User: What surface does this minibinder cover on its target, a bacterial Asp23/Gls24 family envelope stress response protein?

Target sequence: MPINKSTEFGTIQISLDAIAALAGGTITESYGIVGMASQKTFKDGLAELLKRENYAKGVIVRQNDGGLILDLYIIAMQGIKLGEVIHEAQQRVKYVLEKTLEVKVQEVNVWVQGVRVSR

Starting binder: SNTERIAAAIIYFLTNQGIKITPNPEGVFEEAKQKYEMAVRLYEAAEKDEKLKFYLPRIELAIEFLEKLMEMLQKEIEENQ

A model of the two together, with the target as the first chain:
């Protein structure tokens, strides 16, 4: 379901796909995050059993009365302090979404699904 | 059947292999360790069943991921002491 915002000039409609793209783009700018977890690795039929429509971007966007809940699935760089890197990334994602889209972000959750040794 | 039960367990594991990152690296490590131990058991079971060998490359990738993650977390835990 898209998010509708009223302005003094009319209505702005923000798609969940746009929110997912902005969140994913923002978090991958963080040092220590190599990219989003790829959904394309499940092309052999397992994807049909997973029932995760947002898996292609590694971002699941949910909303409730308190605002947006974001679940981001990432690939981390080996050798970093995950707690510190992810905490800073969570703050940045929340800030960028709230400032850019004028939405409320309740939670930014991060799941690691891969670790890469390369740069 | 036994084969079907193991296949269901493998599919469930493969769809839930991500590890949620929280401020407590010891807690994250314990979750990763528990998933790693499950992955090893599933690998051993699938190794013994010709019908389940299809899943071995995927389970192996999960094991490699969990080993790397546990190594990173252990280093972080040691640095915090």
């Amino acid at each position: 379901m898209p998010i509708n915002k009223s302005t003094e000039f009319g209505t702005i409609q923000i798609s969940l796909d746009a929110i997912a793209a902005l969140a994913g783009g923002t978090i991958t700018e963080s040092y220590g995050i190599v990219g989003m977890a790829s959904q394309k690795t499940f092309k052999d039929g397992l994807a049909e059993l997973l029932k995760r429509e947002n898996y292609a971007k590694g971002v699941i966007v949910r909303q409730n009365d308190g605002g947006l809940i974001l679940d981001l699935y990432i690939i981390a760089m080996q050798g970093i302090k995950l707690g510190e890197v992810i905490h800073e990334a969570q703050q940045r994602v929340k800030y960028v979404l709230e400032k850019t889209l004028e939405v409320k972000v309740q939670e930014v959750n991060v799941w690691v699904q891969g670790v890469r040794v390369s740069r | 059947s036994n084969t079907e039960r193991i296949a269901a367990a493998i599919i469930y594991f493969l769809t839930n292999q991500g590890i949620k990152i929280t401020p407590n690296p010891e807690g994250v490590f314990e979750e990763a360790k528990q998933k790693y131990e499950m992955a090893v058991r599933l690998y051993e079971a699938a190794e013994k069943d010709e019908k389940l060998k299809f899943y071995l490359p995927r389970i192996e990738l999960a094991i490699e991921f969990l080993e790397k993650l546990m190594e990173m977390l252990q280093k972080e835990i040691e640095e915090n002491q």

Expert: It covers a target strand, N109 to V115, and neighboring helices and loops. A binder loop pairs with that strand through backbone hydrogen bonds, from I19 to target V112 and from I21 to target V110. The binder's first and third helices supply further contacts. All structures and binding outcomes here are computed predictions, not measurements.

User: What does the first candidate, E79I in the binder's third helix, do?

Expert: It is predicted to be neutral. Glutamate and isoleucine both only graze target K81, so the starting design remains the running best.

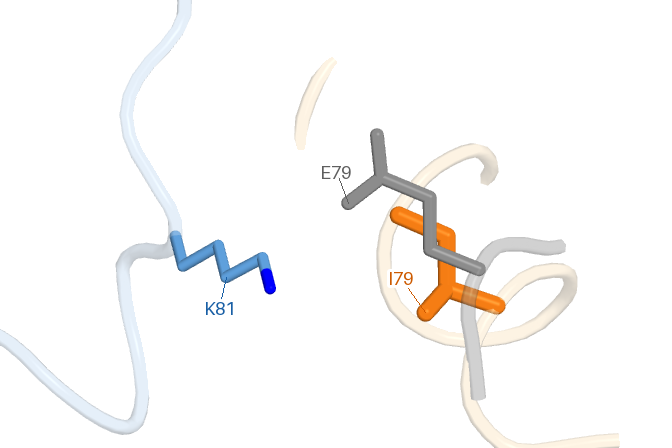
E79I beside target K81, with the old side chain gray, the new one orange and target residues blue. In every panel, a dashed line is a polar contact in that particular model; the text counts only contacts that most of the models share.

User: And I21D, in the binder's loop?

Expert: It is predicted to diminish binding sharply. Isoleucine rests against target L82, I86 and V112, while the aspartate candidate has no reliable bound arrangement. Burying a charge in that hydrophobic patch is probably costly.

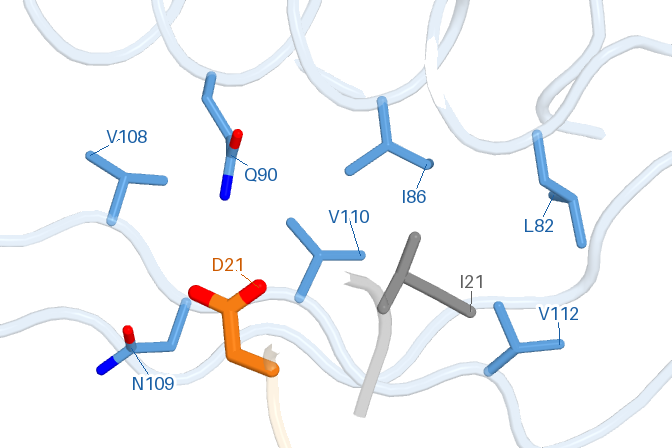
I21D laid onto the earlier pose, near target L82, I86, V110 and V112.

User: How about L69Y in the third helix?

Expert: This candidate is predicted to bind far more weakly. Leucine lightly brushes target L82 and V115. With tyrosine the binder cannot be placed confidently, perhaps because the ring needs more room.

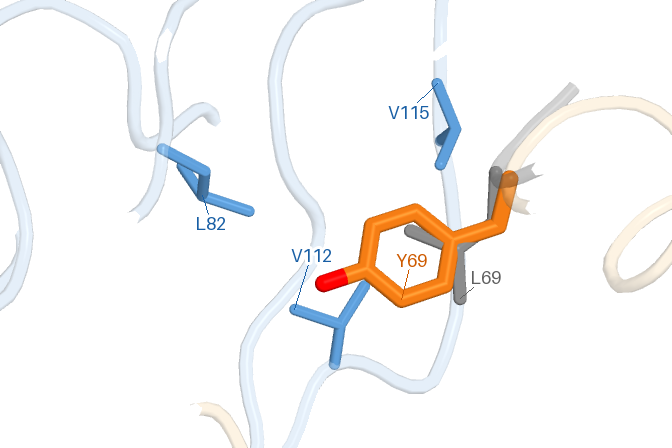
L69Y with target L82, V112 and V115.

User: What happens with G18N in the loop?

Expert: It is computed to be unfavorable. Glycine skims target W111, V112 and Q113, whereas asparagine lies against Y73, W111 and Q113. The added contact does not explain the decline.

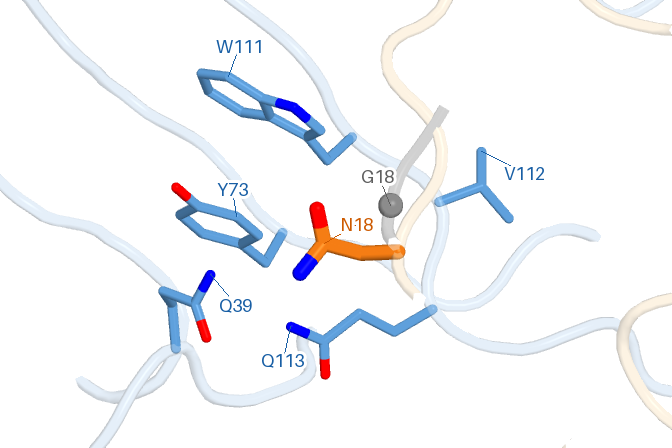
G18N near target Y73, W111, V112 and Q113.

User: Back in the third helix, what about L69K?

Expert: It is expected to reduce affinity greatly, and no dependable complex emerges. Lysine would bring a charge beside target L82 and V115, nonpolar neighbors that probably suit leucine better.

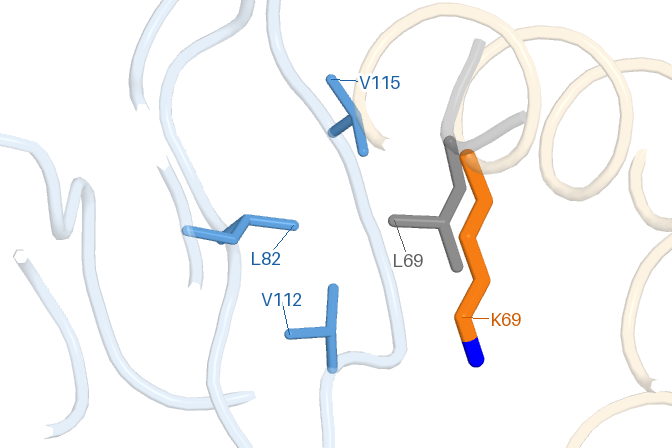
L69K laid onto the earlier pose, near target L82, V112 and V115.

User: What does Q17V do in the loop?

Expert: It is predicted to boost binding substantially, and becomes the running best. Glutamine has no consistent partner, but valine meets target F42, plausibly sheltering its aromatic ring. Elsewhere, binder L14 gains contact with target K43, binder R58 hydrogen-bonds to the K43 backbone, and the backbone of binder G18 bonds to target Q113.

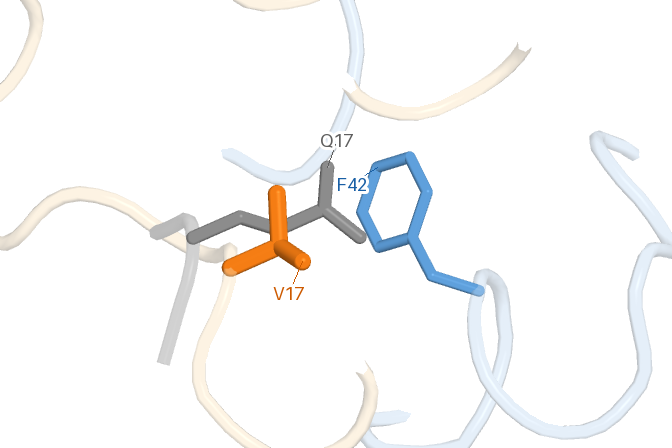
Q17V beside target F42.

User: With that carried forward, how does I11E in the first helix fare?

Expert: It is expected to enhance affinity, and joins Q17V in the running best. Isoleucine hardly reaches target K43, while glutamate forms a salt bridge with it, so charge pairing likely helps. Binder K20 also gains a hydrogen bond to target N109.

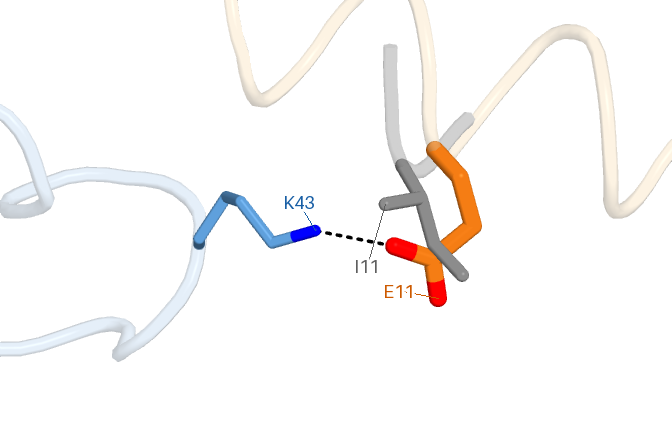
I11E beside target K43.

User: And E11W at the same position?

Expert: That replacement is predicted to be strongly deleterious. The salt bridge to target K43 disappears, and tryptophan finds no lasting partner. Binder L61 and L69 also lose their respective contacts with target A47 and V115.

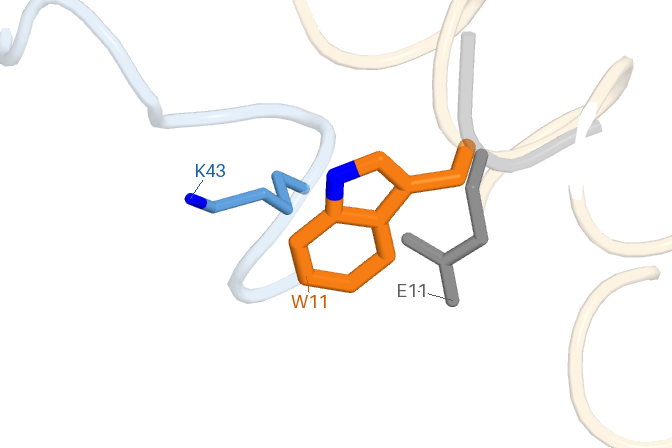
E11W beside target K43.

User: What about I19Y in the loop?

Expert: It is computed to be highly unfavorable. The backbone bond to target V112 survives, but binder G18 loses its bond to target Q113, and binder L69 its contact with target V115. The bulky ring may disturb how the binder sits.

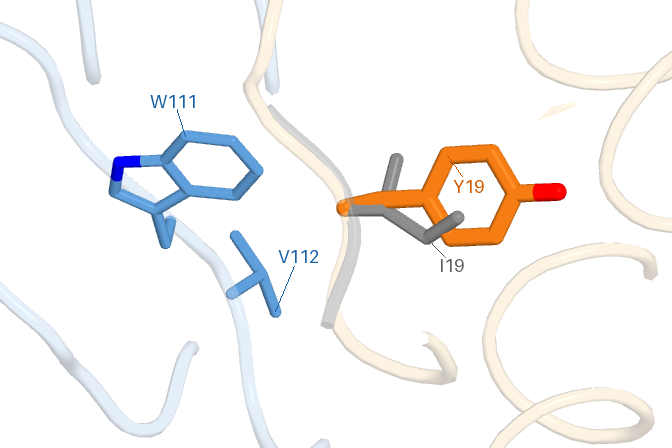
I19Y near target W111 and V112.

User: And I19M?

Expert: It is predicted to be neutral, leaving the running best unchanged. Methionine keeps the backbone bond to target V112. The bond from binder G18 to target Q113 goes here too, so that loss alone is unlikely to explain the tyrosine result. A flexible chain may simply fit more easily.

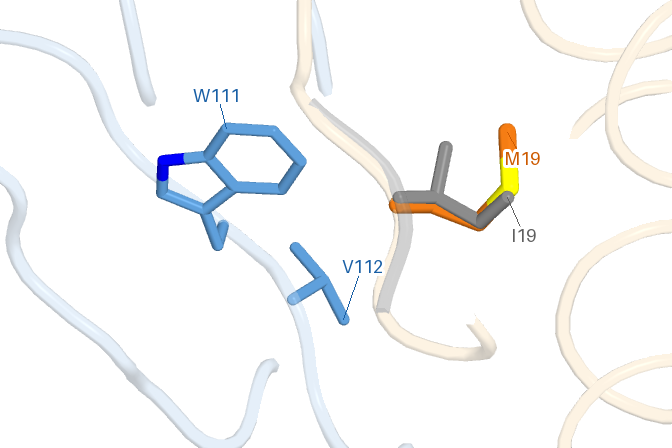
I19M near target W111 and V112.

User: How does L14A in the first helix fare?

Expert: This candidate is predicted to bind much more weakly. Leucine touches both F42 and K43 of the target, while alanine reaches only F42. Binder E11 loses its salt bridge, V17 its contact with F42, and K20 its bond to target N109, although binder R58 and E76 gain contacts. Leucine's bulk seems to support the surrounding cluster.

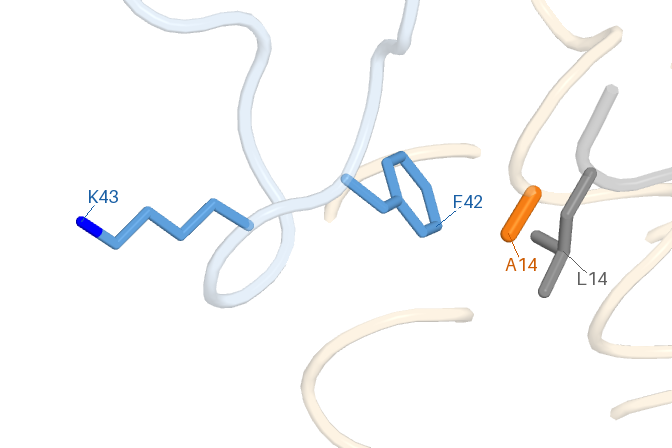
L14A beside target F42 and K43.

User: What does the loop replacement I21L do?

Expert: Predicted binding stays about the same, so it is not carried forward. Leucine keeps the contacts with target L82, I86 and V112 and the backbone bond to V110, suggesting that either aliphatic shape fits. Extra contacts from binder L69, E76 and E79 bring no clear benefit.

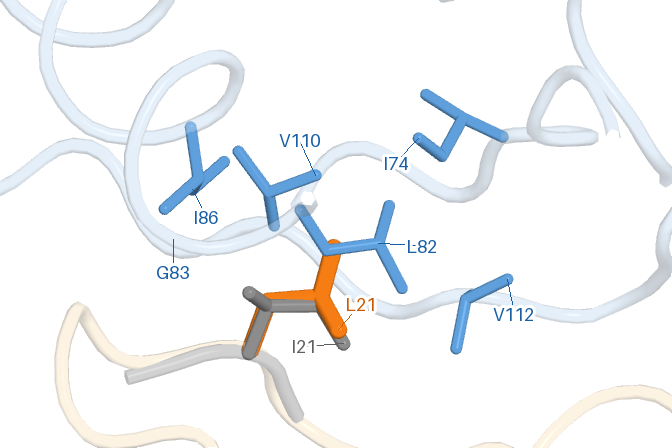
I21L among target L82, I86, V110 and V112.

User: And G18A, also in the loop?

Expert: It is computed to be neutral, and glycine stays. Alanine trades the backbone bond to target Q113 for packing against Y73, W111 and Q113. Asparagine touches the same residues in its earlier candidate, so alanine's smaller size may be why it is tolerated.

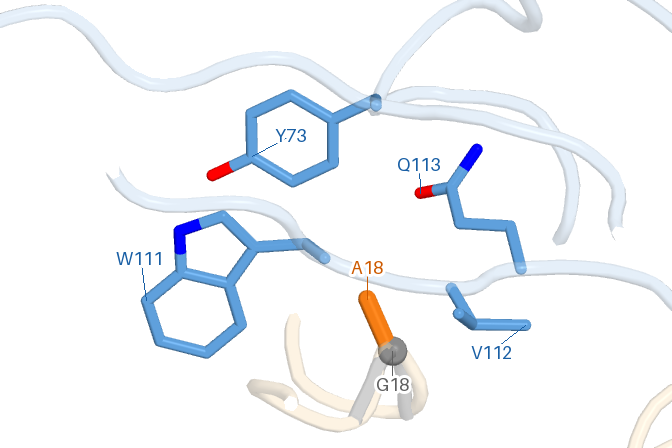
G18A near target Y73, W111 and Q113.

User: What about A62W in the third helix?

Expert: It is predicted to diminish binding greatly. Alanine sits against target F42, whereas tryptophan meets G45 and hydrogen-bonds to its backbone. Binder L61 gains target L46, but binder L14 and V17 lose F42, and the E11 salt bridge breaks. The large ring probably crowds this cluster apart.

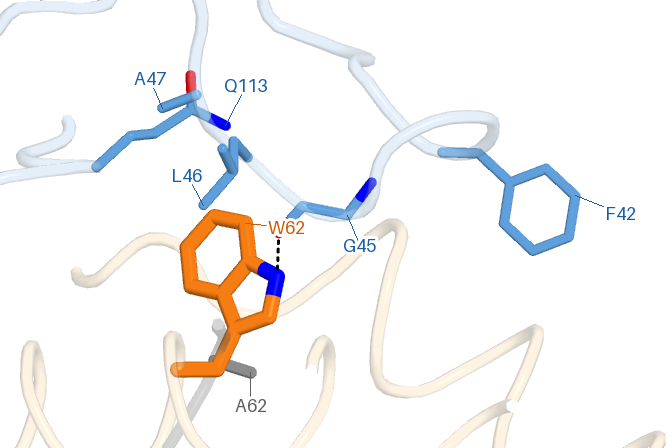
A62W near target F42, G45, L46 and A47.

User: How does L69R, further along that helix, fare?

Expert: It is predicted to be severely deleterious. In the running best, leucine rests on target V115, while the arginine candidate has no trustworthy placement. Together with tyrosine and lysine, this suggests a site that poorly accepts longer, more polar side chains.

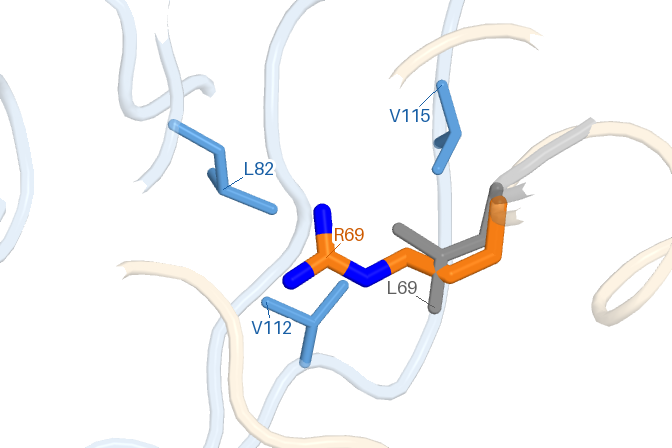
L69R laid onto the earlier pose, near target L82, V112 and V115.

User: And E71K in the same helix?

Expert: It is expected to leave affinity about unchanged, and is not kept. Glutamate only grazes target Q78 and lysine has no regular partner, so the charge here seems to matter little.

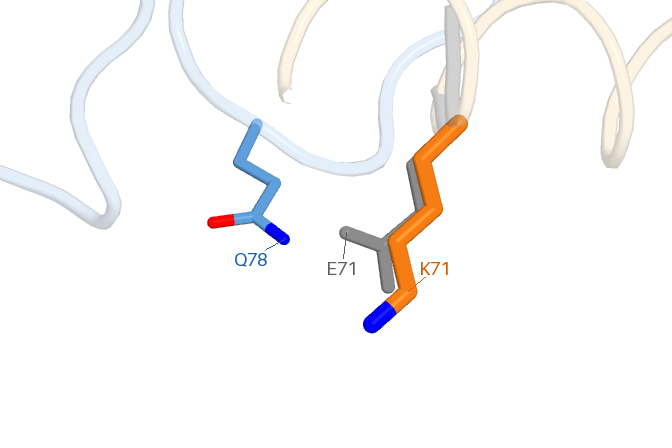
E71K near target Q78.

User: What does L61G do, also in the third helix?

Expert: It is expected to reduce affinity. Leucine covers target F42, G45 and A47, while glycine just brushes G45 and L46. Binder E11 loses its salt bridge, L14 its contact with F42, and K20 its hydrogen bond. New interactions from binder E76 to target G83 and from binder E79 to target K81 apparently do not compensate. Glycine may also loosen the helix.

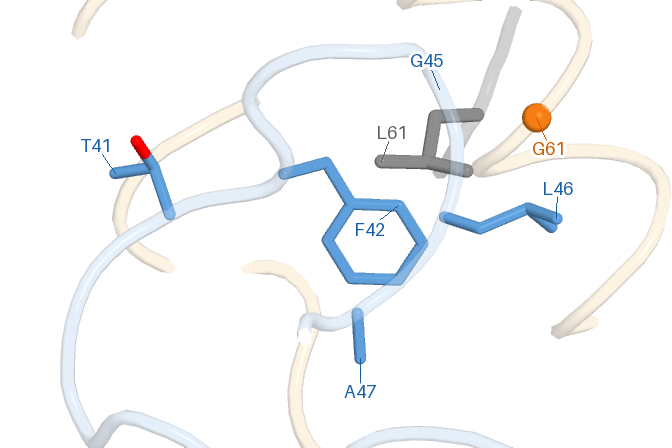
L61G near target F42, G45, L46 and A47.

User: Which candidate is best overall?

Expert: The one carrying Q17V and I11E, which is predicted to bind far more tightly than the start.

Its sequence: SNTERIAAAIEYFLTNVGIKITPNPEGVFEEAKQKYEMAVRLYEAAEKDEKLKFYLPRIELAIEFLEKLMEMLQKEIEENQ

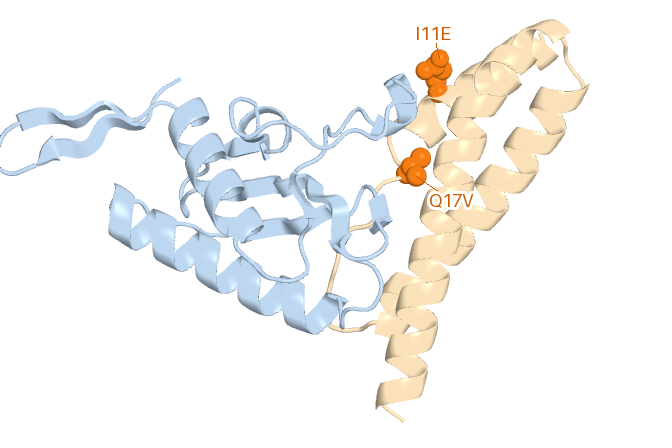
The final complex, with the target pale blue, the binder pale orange, and binder E11 and V17 as orange spheres.

User: What does this target want from a binder?

Expert: The predictions favor a nonpolar cluster around target F42, built from binder L14, V17, L61, F65 and a small A62, with glutamate at binder position 11 to pair with target K43. They also favor keeping the loop's backbone paired with target V110 and V112, using glycine or alanine at binder position 18, isoleucine or methionine at 19, and isoleucine or leucine at 21. Leucine is preferred at binder position 69, beside target V115. Binder F65, M72 and E76 also contact the target, though no replacement tests them.

The predictions disfavor a negative charge at binder position 21, charged or aromatic side chains at 69, large rings at 11, 19 and 62, asparagine at 18, and trimming the leucines at 14 and 61.